The starting design is a nanobody directed at a RelE/StbE family mRNA interferase toxin, part of a type II toxin-antitoxin system from unclassified Candidatus Peregrinibacteria. Modelling cannot place it on the toxin with any confidence.

Target sequence: MYKIIYSENSVKDLRKIDKSIAQRIIKKILFFSEQKDIFKFSKPLKGFGNNKYRFRIGDYRVIFKVDGTGEVRILMILNIKHRKEIYNFSN

Starting nanobody: QVQLVESGGGLVQPRGSLRLSCAASGFSSSIFGMSWYRQAPGKEREMVSTIYFLIDLINYSDSVKGRFTISRDNAKNTVYLHMNSLKPEDTAVYYCNAELFGYSPWGQGTQVTVSS

Predicted structure:
């Protein structure tokens, strides 16, 4: 089980998204965080090391990383972008 | 600096009730959400309930759905956990957690003990 932390950029991204869609995205992230193998639902993000991943949620992509230190595992949400925007992170 | 103060823990009989409080202070930015976690001896810390302020979303773990209620004082950065129908397996240290931008501070915890 993971503790979810939203970065400043991810919160800014959520504010730009329609409220009902943002709620669905957050509920799905919560569902993913409860899974035994979170990486079944993700792909590595090309272009910036191997420590960043993405979830697919409808037309949106959730960029995240995992930190294994401390009392709980950390699921850090870095960005939440429409799939058309994700190509800027693939370089 | 952000500080979280939990209160309301104690010893309670099975099927009893408790109300936990978590007050957040000392922050300079908006809190995105607040959560309750718990940790029983020998177990991992687990989510109990989360309230996300900006998008009006409340979530509960399956183990507490229908028994626990999270609420917020709209005038303050204070959340409550109303715990009803308590069971011995609810015995744990309950931690408050605030969700800020890239930072998620914890309170020191409050003990809840449900006697058998």
């Amino acid at each position: 089980m993971y503790k979810i932390i939203y970065s400043e950029n991810s919160v800014k991204d959520l504010r730009k998204i329609d409220k009902s869609i943002a709620q669905r995205i957050i509920k799905k992230i919560l569902f993913f965080s409860e899974q035994k193998d979170i990486f079944k639902f993700s792909k590595p993000l090309k272009g910036f090391g191997n420590n960043k991943y993405r979830f697919r949620i409808g037309d949106y992509r959730v960029i995240f990383k995992v930190d294994g230190t401390g009392e709980v595992r950390i699921l850090m949400i870095l960005n939440i972008k429409h799939r058309k925007e994700i190509y800027n992170f693939s370089n | 600096q952000v500080q979280l103060v939990e209160s309301g823990g104690g010893l309670v009989q099975p099927r009893g009730s408790l109300r936990l409080s978590c007050a957040a202070s000392g922050f300079s930015s908006s809190i995105f959400g607040m959560s309750w976690y718990r940790q029983a001896p020998g177990k991992e810390r687990e989510m109990v309930s989360t309230i996300y302020f900006l998008i009006d979303l409340i979530n509960y773990s399956d183990s507490v759905k229908g028994r626990f209620t999270i609420s917020r004082d709209n005038a303050k950065n204070t959340v409550y956990l109303h715990m009803n129908s308590l069971k011995p397996e609810d015995t744990a240290v309950y931690y408050c957690n605030a969700e800020l931008f890239g930072y998620s501070p914890w309170g020191q915890g409050t003990q809840v003990t449900v006697s058998s």

The structures and binding effects described here, however plausible, are computed rather than measured. Each step modifies the baseline, the best design so far. Residues are numbered sequentially along each chain, without an antibody numbering scheme.

## Step 1: Polar residues in CDR2

What do Tyr52→Asn and Leu57→Ser do in the binder's CDR2 loop? The pair is predicted to diminish binding and is dropped. Neither design has a reliable pose, so contacts cannot explain why.

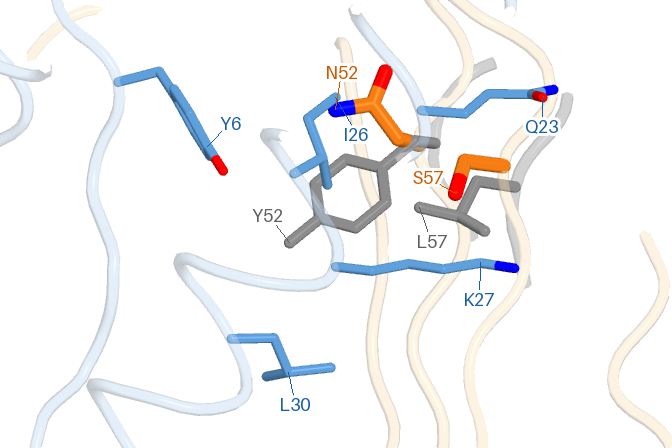
Tyr52→Asn and Leu57→Ser, with old side chains gray, new ones orange, and target residues including Tyr6 and Ile26 blue. In every panel, a dashed line is a polar contact in that particular model; the text counts only contacts that most of the models share.

## Step 2: A ring and a shifted branch

How about Ile55→Tyr with Leu57→Ile? This design is predicted to bind more tightly and becomes the baseline. A defined pose emerges along a target helix, with binder Tyr55 against its Lys19 and Ala22, and binder Ile57 against its Gln23 and Ile26. Both side chains offer nonpolar surface that plausibly suits the helix, though neither swap can take sole credit.

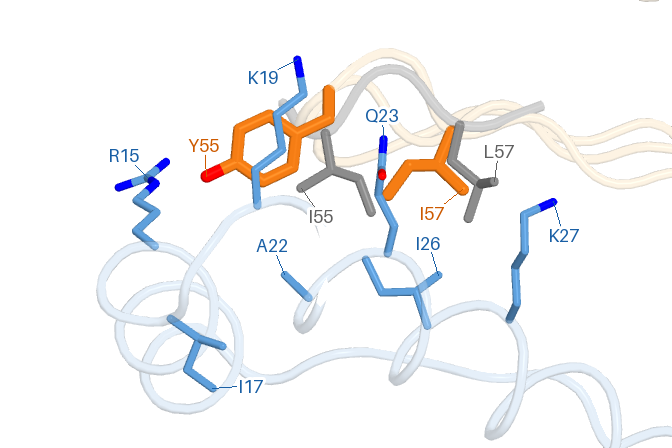
Ile55→Tyr and Leu57→Ile beside target Lys19, Ala22, Gln23 and Ile26.

## Step 3: An acid at 54

What happens with Leu54→Glu in CDR2? It is predicted to boost binding greatly and is carried forward. The leucine touched target Leu14, whereas the glutamate lies against target Arg15 and forms a salt bridge with it, a likely source of the gain. The binder's framework also joins in: Tyr37 meets target Lys3 and Val72, and Arg45 meets target Glu71.

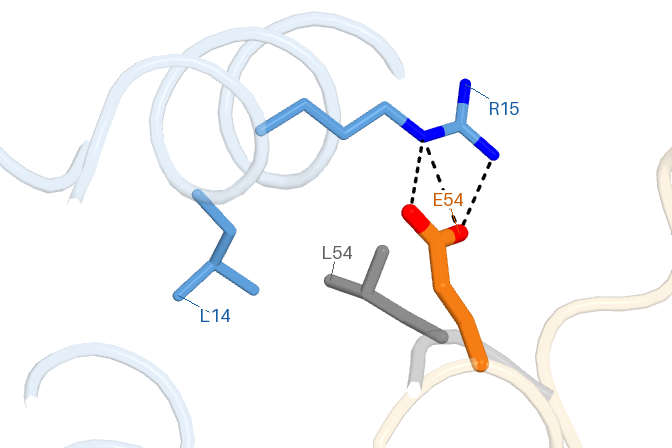
Leu54→Glu with target Leu14 and Arg15.

## Step 4: Moving a glycine

How does CDR3 respond to Gly102→Ala plus Ser104→Gly? Predicted binding weakens, so the baseline stands. Ala102 touches target Ile5 but lacks glycine's backbone hydrogen bond to target Tyr6, while position 104 loses its hydrogen bond to target Lys3. New contacts elsewhere apparently fail to compensate.

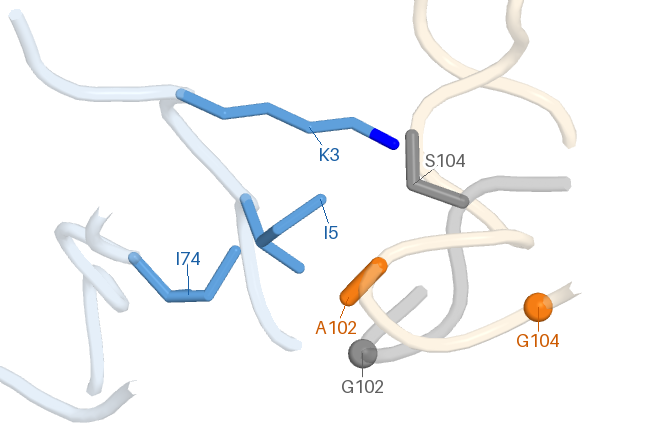
Gly102→Ala and Ser104→Gly near target Lys3, Ile5 and Ile74, with the old binder overlaid on the new pose.

## Step 5: An isomer and an amide

What of Ile57→Leu with Gly102→Gln? The variant is predicted to bind more weakly and is set aside. Leu57 keeps target Ile26 and Lys27 but loses Gln23. Binder Gln102 only grazes target Ile5, and the backbone bond to target Tyr6 disappears. Either loss could matter.

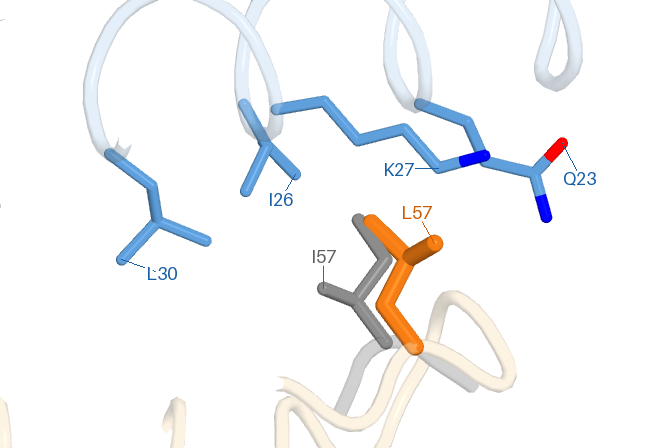
Ile57→Leu beside target Gln23, Ile26, Lys27 and Leu30.

## Step 6: Removing a charge at 99

What does Glu99→Leu do in CDR3? The swap is predicted to boost binding and joins the baseline. Glu99 touched target Ile5 and hydrogen-bonded to the backbone of target Tyr6. Leu99 pairs with that backbone through its own, as neighboring strands do, while binder Gly102 gives up its pairing.

Around it, binder Phe32 reaches target Leu14, binder Tyr52 hydrogen-bonds to target Tyr6, and binder Leu100 meets target Glu8. Leucine therefore seems to help indirectly, by changing how the loops sit.

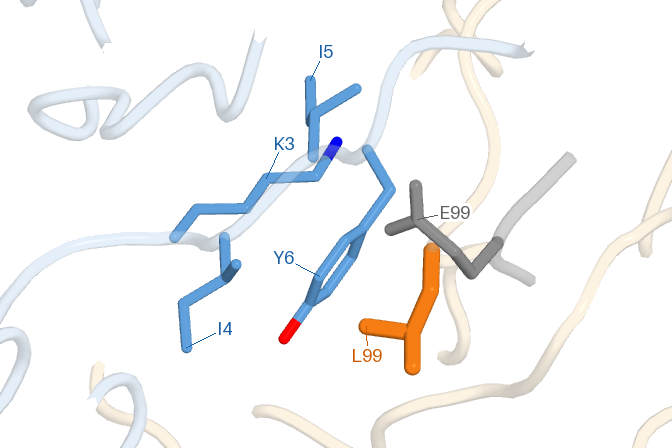
Glu99→Leu alongside target Lys3, Ile4, Ile5 and Tyr6.

## Step 7: Two charges in CDR3

How does Leu99→Glu fare alongside Phe101→Lys? Together they are predicted to diminish binding, and neither is kept. Glu99 gains a salt bridge with target Lys3, but both positions lose their backbone bonds to target Tyr6. Lys101 also sits near target Arg15, where like charges may repel.

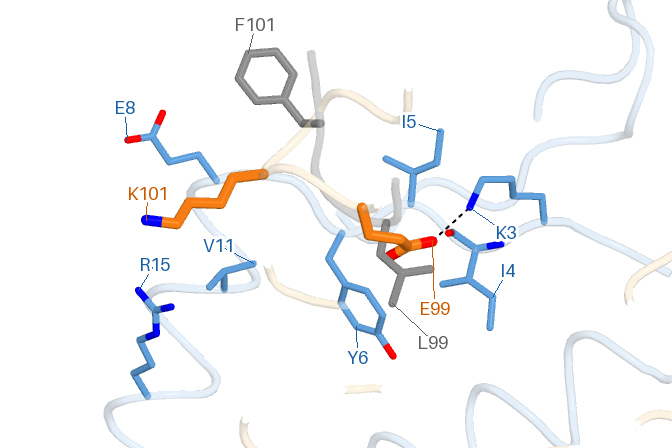
Leu99→Glu and Phe101→Lys with target Lys3, Tyr6, Glu8, Val11 and Arg15.

## Step 8: Valine at 32, glutamate at 99

And if Leu99→Glu comes with Phe32→Val in CDR1? This design is predicted to bind far more weakly and is discarded. The phenylalanine ring spanned target Tyr6, Val11 and Leu14, whereas the shorter valine makes no lasting contact. Binder Glu99 merely brushes target Ile4 and Tyr6, so both swaps may contribute.

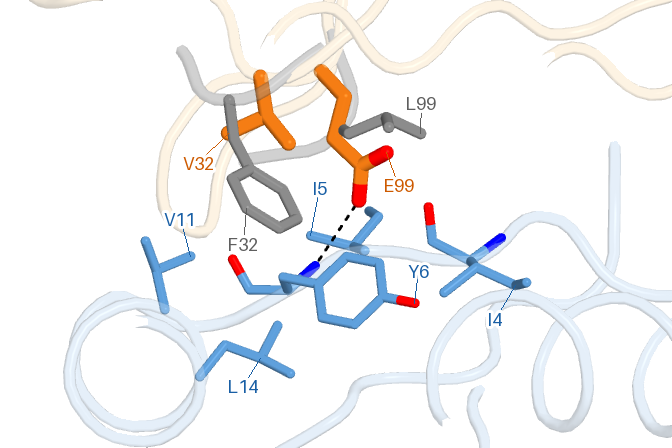
Phe32→Val and Leu99→Glu near target Ile4, Tyr6, Val11 and Leu14.

## Step 9: Isoleucine at 99

Does Leu99→Ile make a difference? It is predicted to diminish binding, so leucine stays. The backbone bond survives, but hydrogen bonds from binder Tyr52 to target Tyr6 and from binder Tyr55 to the target's Leu14 backbone vanish. Branching closer to the backbone may nudge the binder's seating.

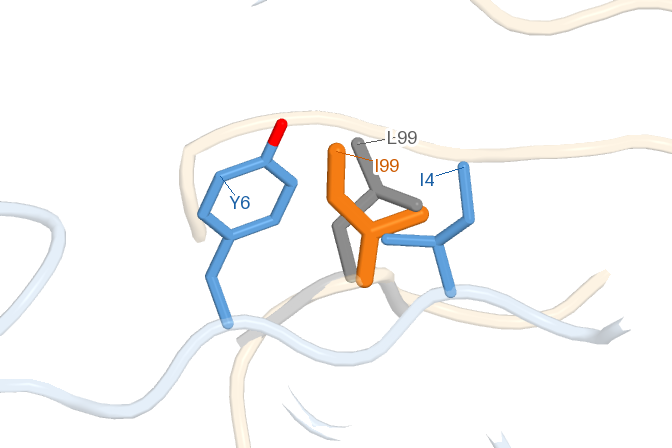
Leu99→Ile beside target Ile4 and Tyr6.

## Step 10: A ring at 99

What about Leu99→Phe? Much weaker binding is predicted, and the baseline holds. The ring rests on target Tyr6, but the backbone bond is lost, and binder Leu100 leaves target Glu8. The extra bulk probably disrupts the strand pairing.

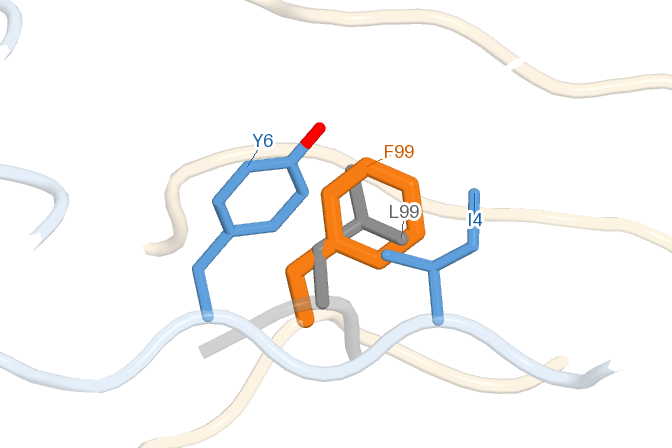
Leu99→Phe with target Ile4 and Tyr6.

## Step 11: A hydroxyl at 32

How much does Phe32→Tyr change? One added hydroxyl is predicted to diminish binding sharply, so phenylalanine remains. Tyr32 still touches target Tyr6 and hydrogen-bonds to its backbone, but abandons target Val11 and Leu14. That looks like a poor exchange for hydrophobic packing.

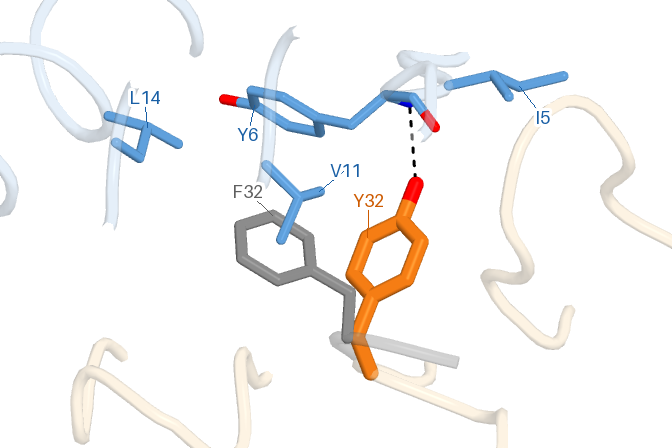
Phe32→Tyr among target Ile5, Tyr6, Val11 and Leu14.

## Step 12: Two small alcohols

What follows from Ile57→Thr and Phe101→Ser? The variant is predicted to bind much more weakly and is dropped. Thr57 no longer reaches target Gln23. Ser101 touches target Glu8, giving up the packing against target Ile5 and the backbone bond to target Tyr6. Reduced nonpolar surface at either site could be responsible.

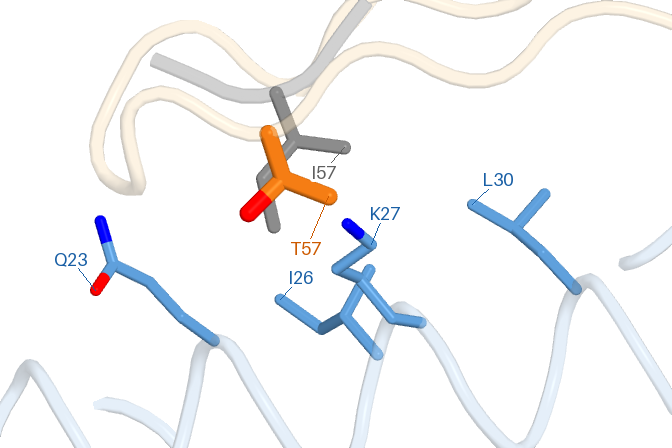
Ile57→Thr near target Gln23, Ile26, Lys27 and Leu30.

## Step 13: Exchanging two aromatics

Where do Tyr52→Met and Phe101→Pro lead? They are predicted to diminish binding, leaving the baseline unchanged. Met52 retains target Ile26 but loses Tyr6 and Leu30. Proline, which has no backbone NH to donate, stops pairing with target Tyr6 and lies against target Glu8 and Val11 instead.

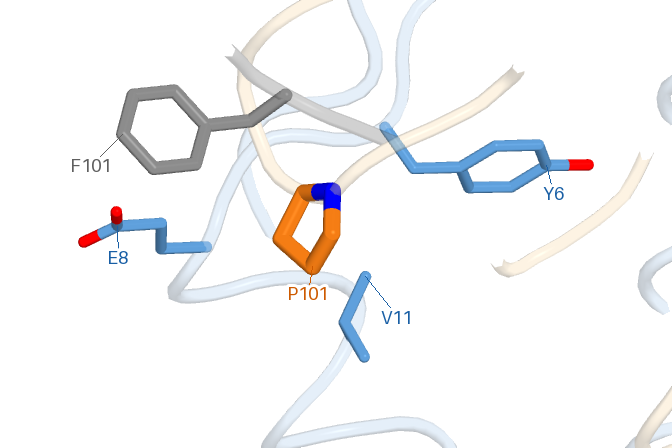
Phe101→Pro near target Tyr6, Glu8 and Val11, with the old binder overlaid on the new pose.

## Step 14: Proline at 57

How does CDR2 take Ile57→Pro? The design is predicted to bind far more weakly, so isoleucine stays. Proline still touches target Gln23 and Ile26 but misses Lys27. Its rigid ring may distort the loop: binder Tyr55 loses its backbone hydrogen bond to target Gln23, and binder Asp56 its salt bridge to target Lys19.

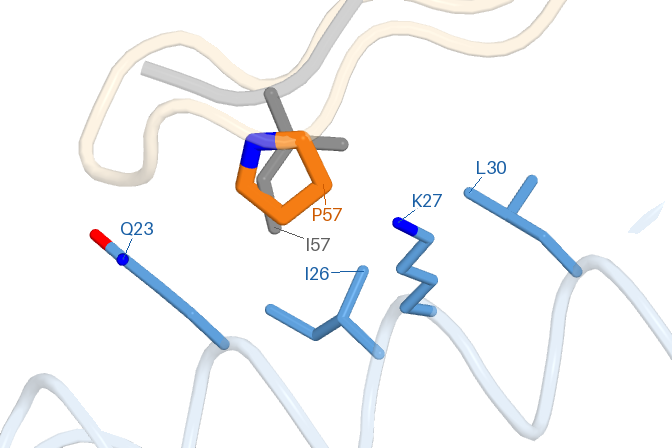
Ile57→Pro beside target Gln23, Ile26, Lys27 and Leu30.

## Step 15: Valine at 99

What does Leu99→Val bring? Weaker binding is predicted, and the swap is not kept. As with isoleucine, the backbone pairing persists while binder Tyr52 loses its hydrogen bond to target Tyr6. Both residues branch at the beta carbon, suggesting that this shape fits less well.

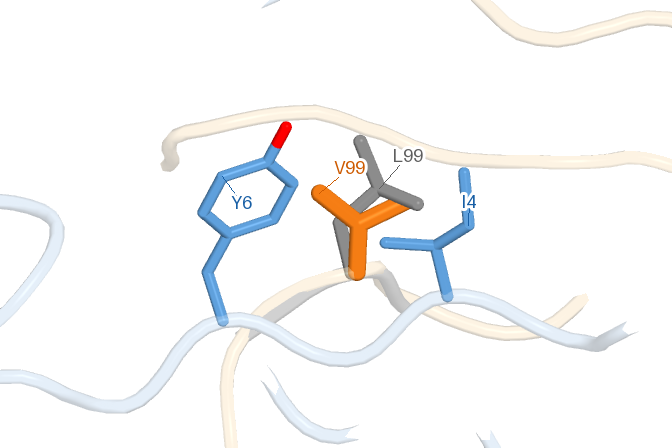
Leu99→Val near target Ile4 and Tyr6.

## Step 16: A positive charge at 52

What is the effect of Tyr52→Arg? It is predicted to diminish binding greatly and is rejected. Tyrosine nestled among target Tyr6, Ile26 and Leu30, a largely nonpolar patch that probably disfavors a charge. The variant cannot be placed reliably, so its contacts are unknown.

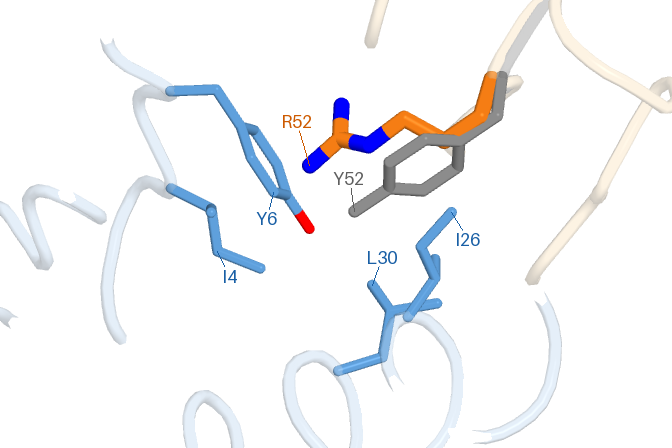
Tyr52→Arg overlaid on the earlier design's pose, near target Ile4, Tyr6, Ile26 and Leu30.

## Step 17: Leucine at 52

How does the nonpolar swap Tyr52→Leu compare? This variant is predicted to bind much more weakly than the baseline. Leucine touches only target Ile26, losing both packing and hydrogen bonding with target Tyr6, and binder Leu99 loses its backbone pairing. Hydrophobicity alone seems insufficient without tyrosine's reach and hydroxyl.

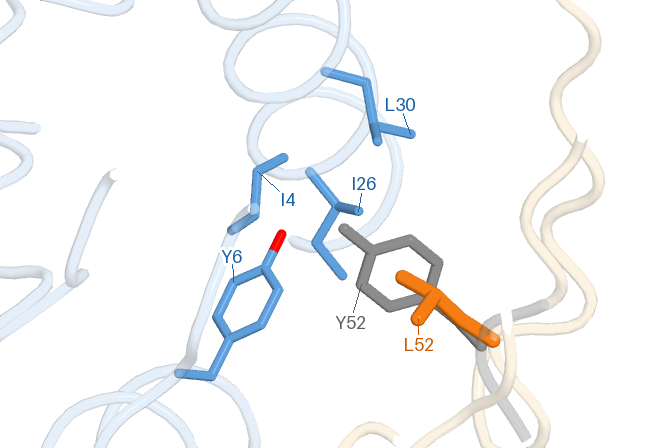
Tyr52→Leu with target Ile4, Tyr6, Ile26 and Leu30.

## What the target wants

The best design comes from step 6 and carries Leu54→Glu, Ile55→Tyr, Leu57→Ile and Glu99→Leu. It has a confidently modelled interface and is predicted to bind far more tightly than the start.

Final nanobody: QVQLVESGGGLVQPRGSLRLSCAASGFSSSIFGMSWYRQAPGKEREMVSTIYFEYDIINYSDSVKGRFTISRDNAKNTVYLHMNSLKPEDTAVYYCNALLFGYSPWGQGTQVTVSS

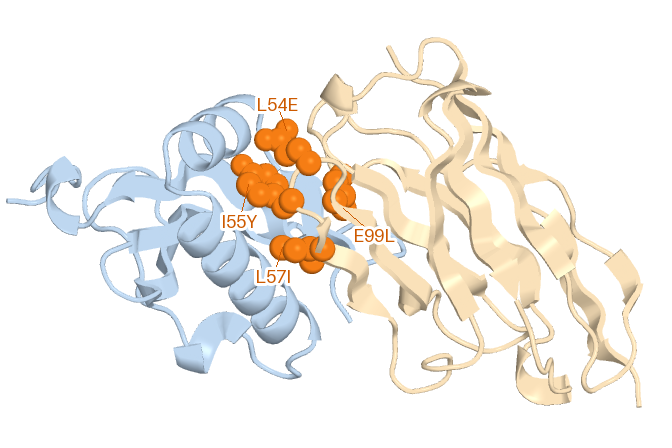
The final complex, with the target pale blue, the binder pale orange and the changed side chains as orange spheres.

Along the target's helices, the predictions favor an acid at binder position 54 to meet target Arg15, with tyrosine at 55 and isoleucine at 57 covering the stretch from target Lys19 to Lys27. Around target Tyr6, they favor two binder aromatics: Phe32, which also covers target Val11 and Leu14, and Tyr52, which combines packing with a hydrogen bond.

On the target's strand, they favor binder Leu99 and Phe101, both paired with the backbone of target Tyr6. Salt bridges from binder Asp56 and Arg45 to target Lys19 and Glu71, respectively, add to the interface, though neither position is tested directly.

The predictions argue against adding a hydroxyl at 32, replacing the ring at 52, putting proline at 57, or using acidic, beta-branched or aromatic residues at 99. Shrinking residue 32, making 57 polar and replacing Phe101 also look unfavorable, although that evidence comes only from paired swaps.